The binder covered a largely helical surface of the protein GrpE from Listeria welshimeri serovar 6b. Leucine, isoleucine, phenylalanine and methionine side chains formed a hydrophobic strip along this surface, bordered by polar and charged residues. The binder was a 68-residue minibinder that laid two helices against the strip.

Target sequence: MSEKKNKKERLADEIEQEELNILDESEETVEEEATADALTEEQAKILELENKLDEVENRYLRMQADFENVKKRHIADRDASQKYRSQSLAEDLLPALDSFEKALATTSDQEEVKQILKGMEMVYNQILVAFEKEGIEVIPAVGEQFDPNFHQAVMQDSDENAASNEITAELQKGYKLKDRVIRPSMVKVNQ

Starting binder sequence: MTLVEMLKEVIAQLKGLVALAERDLKNAPDNEDDRTYREMLIALLEALRFGIKFFSEYVEKEERAANS

Computed backbone of the complex, before any changes:
């Protein structure tokens, strides 16, 4: 017979059965005092163990709360890392983009040179399209108001036709990745 | 500097960028979280490799003509 059902109804049931057997005994004074003393010590031990169990449970709950806080912080750190994952690659590409921009600005009237520069423009634009898929954008500069969060003023201009604090020239393009500036634009600003 | 010399320098820059993008693509896990980044790297590689091929064909043509 599997005694698991009779023995395993509960450990409390086994203790209760033993207590009932004690109550069935007819011994009066001496056994009753010894039994009462034993039960008093057992009740004190049960209370002590219950307090220790409560302490362990509280410690477990605190540790579980701490784990959830660490987990939340880890998810937030991962999400931030995912958001800006392309920053290092973009920074490495900027010198090449600067070289393309310089070449495209200093063009010739020769037809063969024009065809090469058109090819350079196609590659440059395709790189910018790839950048936009990841959220990398050129920072607007010429015609904008100077903003030290996005632009670095490296020269001053005195153009009567431009507003004060207006960007009059872009010396080097700036780029941002989503809401983070990778490199500010280097600009001339009107006085 | 001559146009051929400028294009050789551009080709070298593009080859360096291909190596960087290929490294990132090889190291990026093939999972859903990195799919957009992997697709960006693939598009970037296509653009860079097109430029290398286009400019290299011009340089080879010019060097062949100079040697004849």
């Amino acid at each position: 017979m599997s005694e698991k059902k009779n023995k395993k109804e509960r450990l409390a049931d086994e203790i209760e059965q033993e207590e009932l057997n004690i109550l069935d005994e007819s011994e009066e004074t001496v056994e009753e005092e010894a039994t009462a003393d034993a039960l008093t010590e057992e009740q004190a031990k049960i209370l002590e163990l219950e307090n220790k169990l409560d302490e362990v449970e509280n410690r477990y709950l605190r540790m579980q709360a701490d784990f959830e806080n660490v987990k939340k912080r880890h998810i937030a750190d991962r999400d931030a890392s995912q958001k800006y994952r392309s920053q290092s690659l973009a920074e490495d590409l900027l010198p090449a983009l600067d070289s393309f921009e310089k070449a495209l600005a200093t063009t010739s009237d020769q037809e063969e040179v024009k065809q090469i520069l058109k090819g350079m423009e196609m590659v440059y634009n395709q790189i910018l399209v790839a950048f936009e898929k990841e959220g990398i954008e050129v920072i607007p500069a010429v015609g904008e108001q100077f903003d030290p969060n996005f632009h670095q003023a490296v020269m001053q201009d005195s153009d009567e036709n431009a507003a004060s604090n207006e960007i009059t020239a872009e010396l080097q393009k700036g780029y941002k990745l989503k809401d983070r500036v990778i490199r500010p634009s280097m600009v001339k600003v009107n006085q | 500097m001559t146009l051929v010399e400028m294009l050789k320098e551009v080709i070298a820059q593009l080859k360096g960028l291909v190596a960087l993008a290929e490294r990132d693509l090889k190291n990026a896990p093939d999972n859903e979280d990195d799919r957009t980044y992997r697709e960006m790297l693939i598009a970037l590689l296509e653009a860079l490799r097109f430029g290398i091929k286009f400019f290299s064909e011009y340089v080879e043509k010019e060097e062949r003509a100079a040697n004849s």

The binder's first helix ran from Val113 and Ile116 of the target, past Phe100, to Leu93 and Asp92. Its second helix returned from the target's Gln82 and Arg85, over Ile127 and Val123, to Glu112. Structures and binding effects alike were evaluated by computation rather than measured. Each mutant was made from, and compared with, the best design so far, here called the reference.

## L41Y

The L41Y mutant scored below the starting design, which remained the reference. Leu41, on the binder's second helix, had only grazed Leu89 of the target, and with tyrosine there the complex could not be modelled with confidence. The larger, more polar ring may have been hard to accommodate, but no reliable contacts were available to show this.

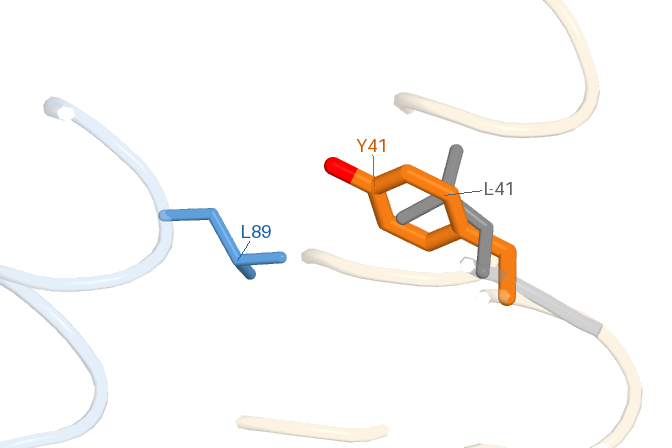
The L41Y site, with the old side chain in gray, the new one in orange and the target's Leu89 in blue. Throughout, dashed lines are the polar contacts of just the one model drawn; the text goes by what most predictions agree on, which may be fewer bonds.

## L20R

Predicted affinity increased greatly with L20R, and this mutant became the reference. Leu20, on the first helix, had rested against the target's Asp92, pairing a hydrocarbon with a carboxylate. Arginine formed a salt bridge with Asp92, hydrogen-bonded to Ser88 and packed against Leu89. Its long aliphatic stem and charged tip probably suited this mixed edge of the site, enough to outweigh a lost hydrogen bond between binder Gln13 and target Ser99.

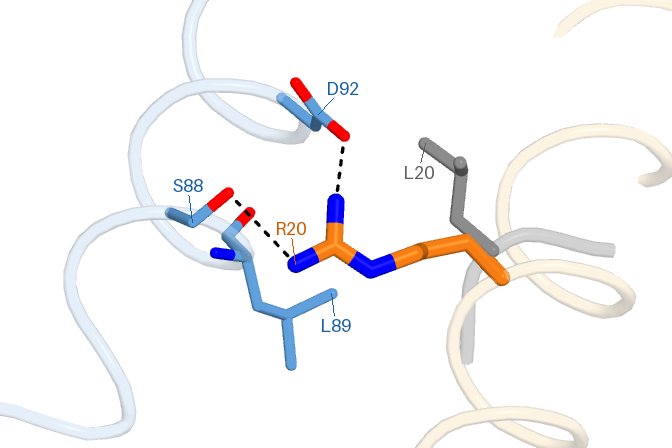
L20R beside Ser88, Leu89 and Asp92 of the target.

## D34N

D34N scored above the reference and was carried forward. Near the start of the second helix, Asp34 had made a hydrogen bond to the target's Gln82 and a salt bridge with Arg85, whereas asparagine hydrogen-bonded to both. Giving up a salt bridge can be favorable because a neutral amide costs less to remove from water than a carboxylate, which may have been the case here.

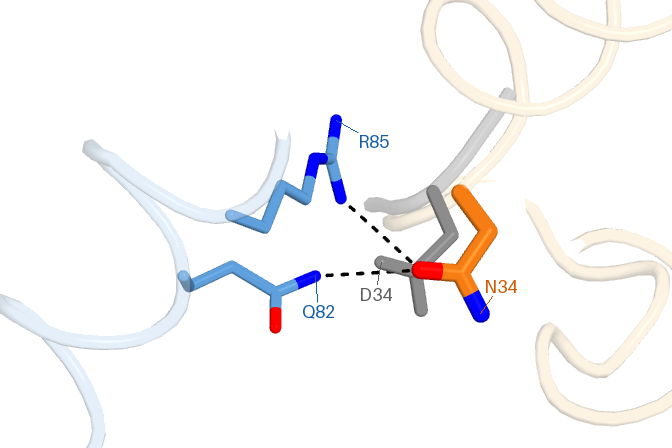
D34N with the target's Gln82 and Arg85.

## F55M

F55M left predicted affinity about the same and was not retained. Phe55, late in the second helix, had lain against Gly119 and Met120 of the target, and methionine kept only the Met120 contact. Packing along the first helix also shifted, with binder Leu7 moving from the target's Ile116 to Met120. An aromatic ring therefore seemed dispensable at position 55.

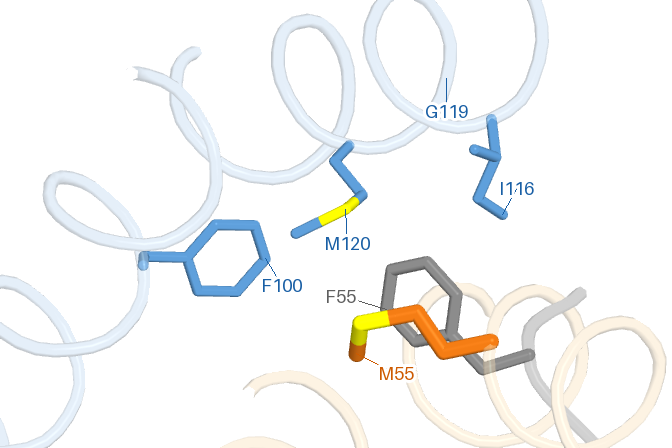
F55M among target residues Phe100, Ile116, Gly119 and Met120.

## A43G

The A43G mutant scored level with the reference, so alanine stayed. Ala43, on the second helix, had packed against the target's Ala130 and Lys133, while glycine merely brushed Ala130. The methyl group apparently contributed little, and the tendency of glycine to destabilize helices carried no evident penalty.

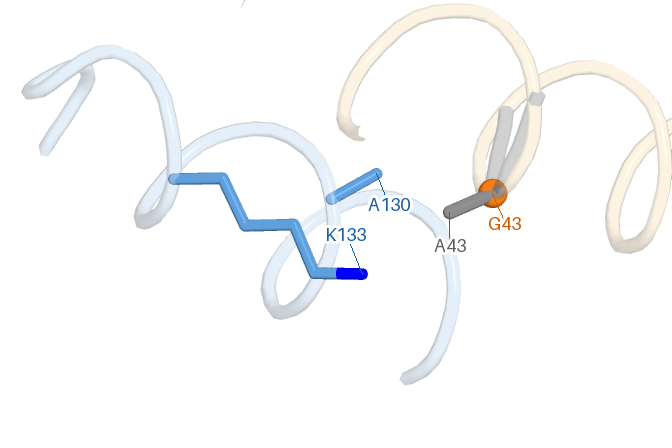
A43G opposite Ala130 and Lys133 of the target.

## D33E + Y37F + L48F

With D33E + Y37F + L48F, predicted affinity increased slightly, and all three second-helix mutations entered the reference. Glu33 kept the backbone hydrogen bond that aspartate had made to the target's Arg85, and added a salt bridge with Arg78 and packing against Gln82. Phe37 reproduced the contacts of tyrosine with target residues Arg85, Ser86 and Glu134. Phe48 settled against the target's Leu93 and Ile127, which leucine had scarcely reached. Better filling of this hydrophobic patch was a plausible contribution, although this mutant alone could not separate the three effects.

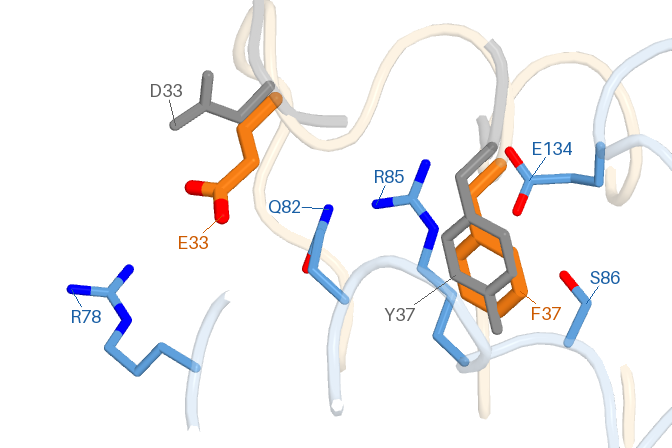
D33E and Y37F with the target's Arg78, Gln82, Arg85, Ser86 and Glu134.

## R20T + T36Y + F37E

R20T + T36Y + F37E scored far below the reference and was discarded. Binder Arg20 had engaged Ser88, Leu89 and Asp92 of the target, while on the second helix Thr36 had hydrogen-bonded to the target's Arg85 and Glu134 and Phe37 had packed against both. The mutant had no reliable placement on the target. Threonine may have been too short to replace arginine, tyrosine too bulky at position 36, or glutamate repelled by Glu134, but the loss could not be assigned to any one mutation.

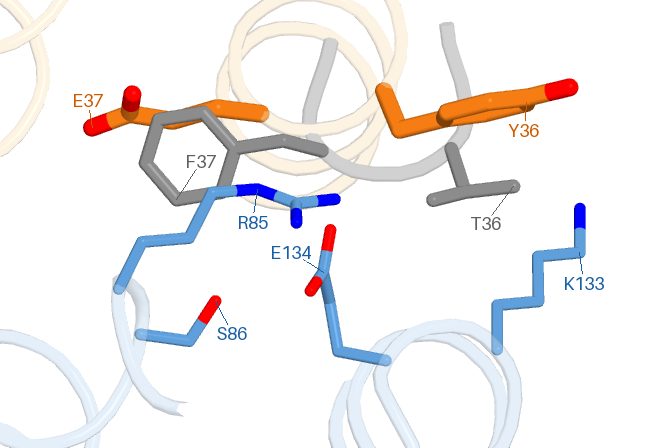
T36Y and F37E near target residues Arg85, Ser86, Lys133 and Glu134.

## D24E

Predicted affinity decreased with D24E, and the reference was kept. Asp24, toward the end of the first helix, had made marginal contact with the target's Leu89, and glutamate found no consistent partner. Farther away, binder Met6 and Leu7 lost some packing while Leu3, Phe50 and Phe54 gained some. These mixed changes did not explain why one extra methylene group was unfavorable.

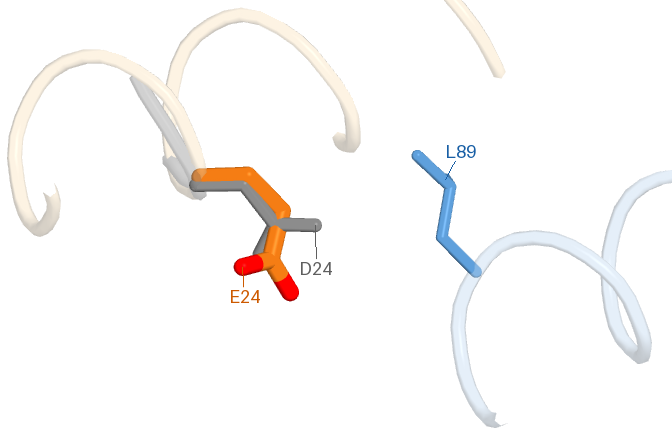
D24E and the target's Leu89.

## E33D

Restoring aspartate through E33D made no appreciable difference to predicted affinity, and Glu33 remained in the reference. The shorter residue lost the salt bridge to the target's Arg78 but made backbone hydrogen bonds with Gln82 and Arg85. That salt bridge thus appeared to be worth little, suggesting that the slight gain from D33E + Y37F + L48F had come from one or both of the other mutations.

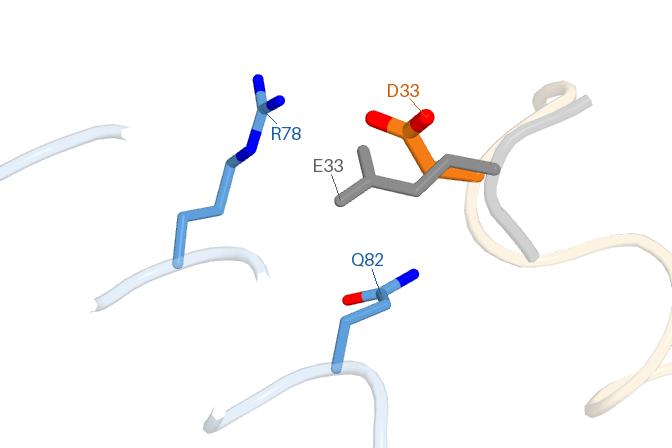
E33D alongside Arg78 and Gln82 of the target.

## D24R + F37H + A43W

A large decrease in predicted affinity followed D24R + F37H + A43W, and none of these mutations was kept. In the reference, binder Asp24 and Ala43 had only skimmed the target, whereas Phe37 had been seated against its Arg85, Ser86 and Glu134. No trustworthy arrangement of the mutant complex emerged. As in R20T + T36Y + F37E, a more polar residue had replaced Phe37, hinting that this ring mattered, though the bulky additions at positions 24 and 43 could equally have been responsible.

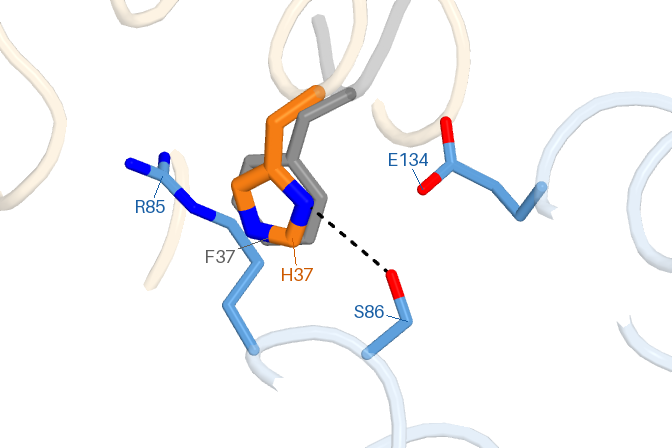
F37H with Arg85, Ser86 and Glu134 of the target.

## L3F

L3F scored about the same as the reference and was not adopted. At the start of the first helix, Leu3 had lightly touched the target's Val113, Ile116 and Leu117. Phenylalanine packed against all of them and extended to Thr106 and Met120. At the opposite end of the interface, however, binder Glu33 and Asn34 lost their links to Arg78 and Gln82 of the target. Either these changes offset one another or extra packing so near the terminus was of little value.

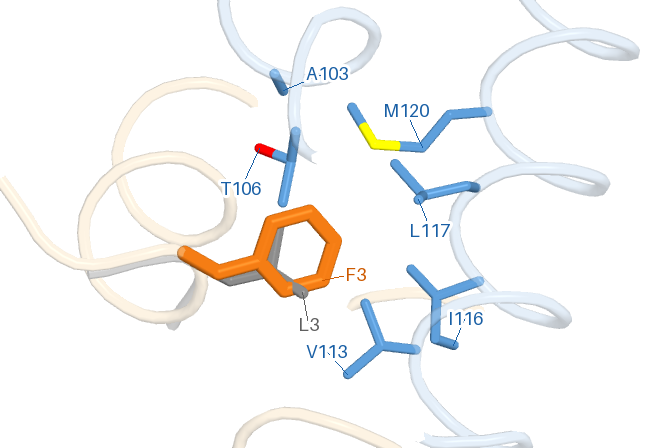
L3F among the target's Ala103, Thr106, Val113, Ile116, Leu117 and Met120.

## F55A

Predicted affinity was essentially unchanged by F55A, and phenylalanine was retained. In this reference, binder Phe55 had contacted Phe100, Ile116, Gly119, Met120 and Val123 of the target, of which alanine reached only Met120. New contacts from the binder's Leu3 and Glu9 may have compensated. Together with F55M, the result suggested that a side chain could be extensively packed without being essential.

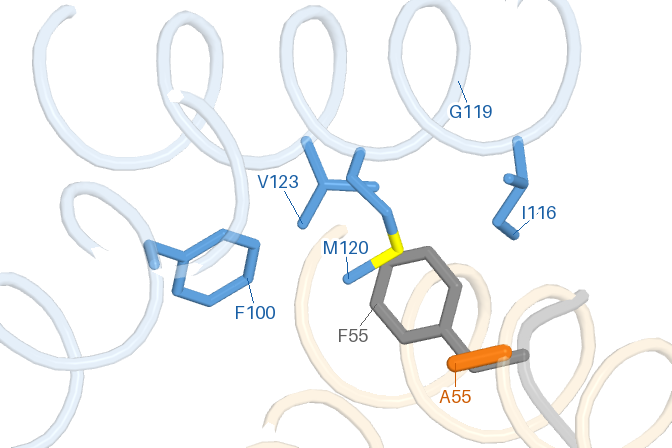
F55A facing target residues Phe100, Ile116, Gly119, Met120 and Val123.

## F48Y

The F48Y mutant scored below the reference and was set aside. From the middle of the second helix, both rings packed against the target's Leu93 and Ile127. The added hydroxyl was probably poorly suited to these nonpolar neighbors, whose side chains could offer it no hydrogen bond. Binder Met6 and Leu7 also lost contacts, although other residues gained some.

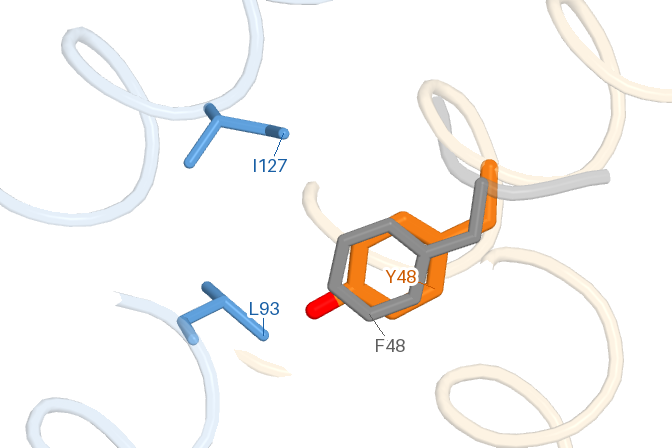
F48Y against Leu93 and Ile127 of the target.

## N34D

N34D decreased predicted affinity, so asparagine stayed in the reference. Aspartate kept the hydrogen bond to the target's Gln82 and regained its salt bridge with Arg85, while the adjacent binder residue Glu33 lost its salt bridge with Arg78 and its packing against Gln82. The outcome mirrored that of D34N. With either acidic residue at position 33, the neutral amide was preferred at 34, perhaps in part because it avoided crowding negative charges together.

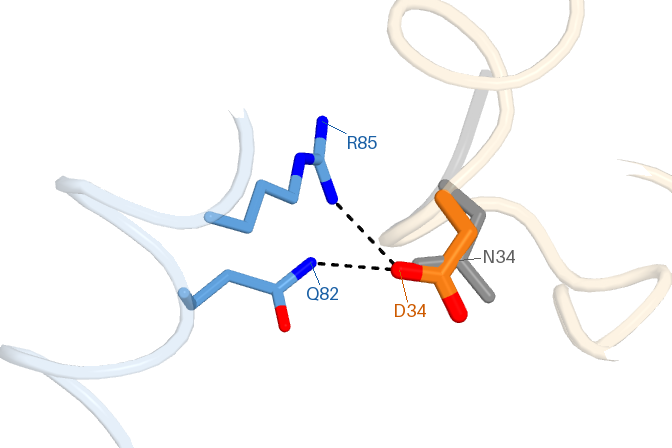
N34D next to the target's Gln82 and Arg85.

## M6Q + T36S + F50L

The combination M6Q + T36S + F50L scored below the reference and was not carried forward. On the first helix, Gln6 kept the contact of methionine with the target's Ala103 but not with Lys102. On the second, Ser36 preserved the hydrogen bond to target Glu134 and lost the one to Arg85. Leu50 only grazed the target's Val123 and Gln126, where phenylalanine had packed against Val123. Each mutation thinned the interface, and their individual costs were unresolved.

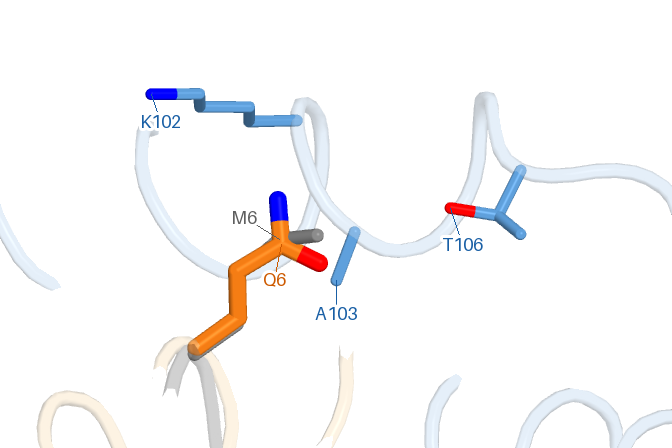
M6Q with Lys102, Ala103 and Thr106 of the target.

## R20K

With R20K, predicted affinity held steady, and arginine was kept. Lysine still hydrogen-bonded to the target's Ser88 and packed against Ser88 and Leu89, and it lay against Asp92 without forming a salt bridge. The benefit at position 20 therefore seemed to come from a long, positively charged side chain spanning this patch, with no strict need for the salt bridge made by arginine.

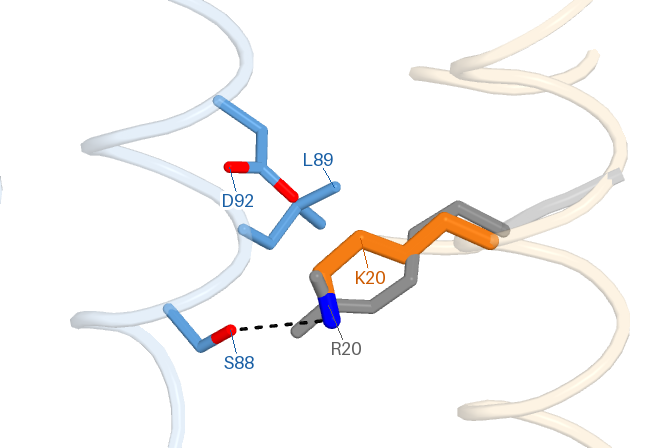
R20K near target residues Ser88, Leu89 and Asp92.

## M6Q + A43G + F54L

M6Q + A43G + F54L scored on a par with the reference, which stayed in place. Binder Gln6 again lost contact with the target's Lys102, and Gly43 retained only a glancing contact with Ala130. Late in the second helix, Leu54 packed against the target's Ile116 and Gly119 as phenylalanine had. Because M6Q was tolerated here, T36S or F50L became the likelier source of the decrease with M6Q + T36S + F50L, although compensation among mutations could not be excluded.

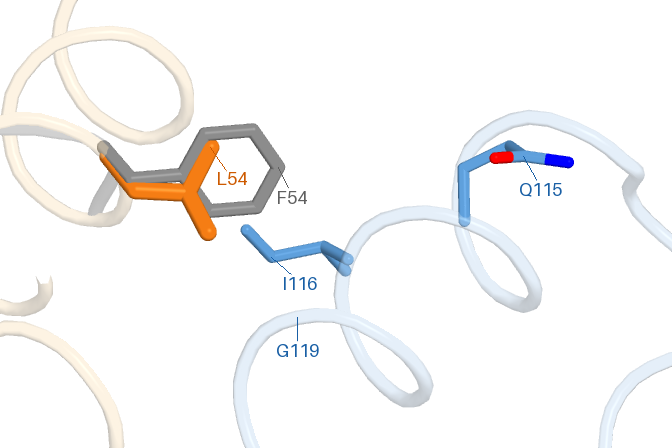
F54L beside the target's Gln115, Ile116 and Gly119.

## L14V

L14V produced little change in predicted affinity and was not retained. In the middle of the first helix, both leucine and valine packed against Phe100 of the target. The smaller aliphatic side chain apparently sufficed, and the loss of some contacts from binder Arg20, Glu33 and Asn34 had no clear net cost.

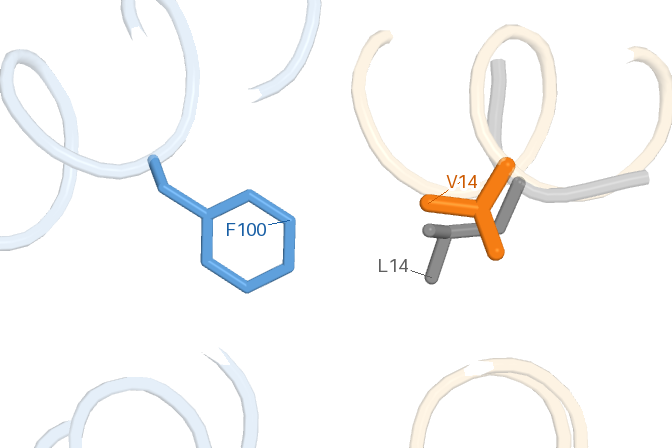
L14V with Phe100 of the target.

## The resulting design and the preferences of the site

The best design overall carried L20R + D33E + D34N + Y37F + L48F. It scored far above the starting design, and its interface was predicted with confidence.

Final binder sequence: MTLVEMLKEVIAQLKGLVARAERDLKNAPDNEENRTFREMLIALLEAFRFGIKFFSEYVEKEERAANS

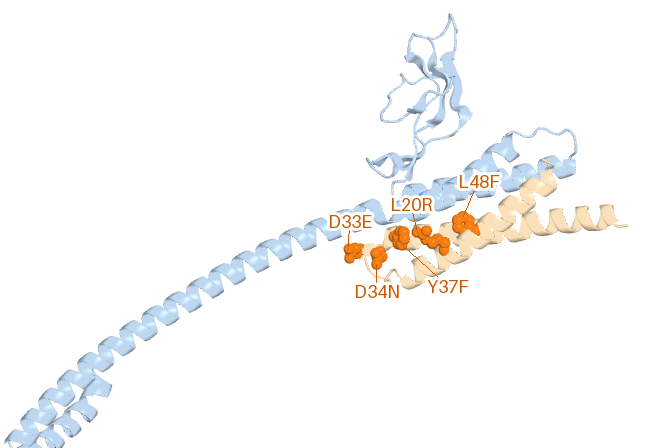
The whole final complex, with the target in pale blue, the binder in pale orange and the side chains that differ from the start as orange spheres.

The predictions favored a hydrophobic center with well-matched polar residues along its edge. The strongest single preference was at binder position 20, where a long, basic side chain, arginine or lysine, met the target's Ser88, Leu89 and Asp92. At position 34, neutral asparagine was favored over aspartate opposite Gln82 and Arg85, and at position 48, phenylalanine was favored over tyrosine against Leu93 and Ile127. Combined mutants gave more tentative support for keeping the binder's Thr36 and a phenyl ring at position 37, both facing Arg85 and Glu134, and for keeping Phe50 against the target's Val123.

Other binder positions were more forgiving. Smaller hydrophobic residues served at 14, 54 and 55, either acidic residue at 33 and glycine at 43, while a larger ring at position 3 brought no net gain. The predictions argued against leucine at position 20, glutamate at 24, aspartate at 34 and tyrosine at 41 or 48, and strongly against the combinations that put a charged or polar residue in place of Phe37.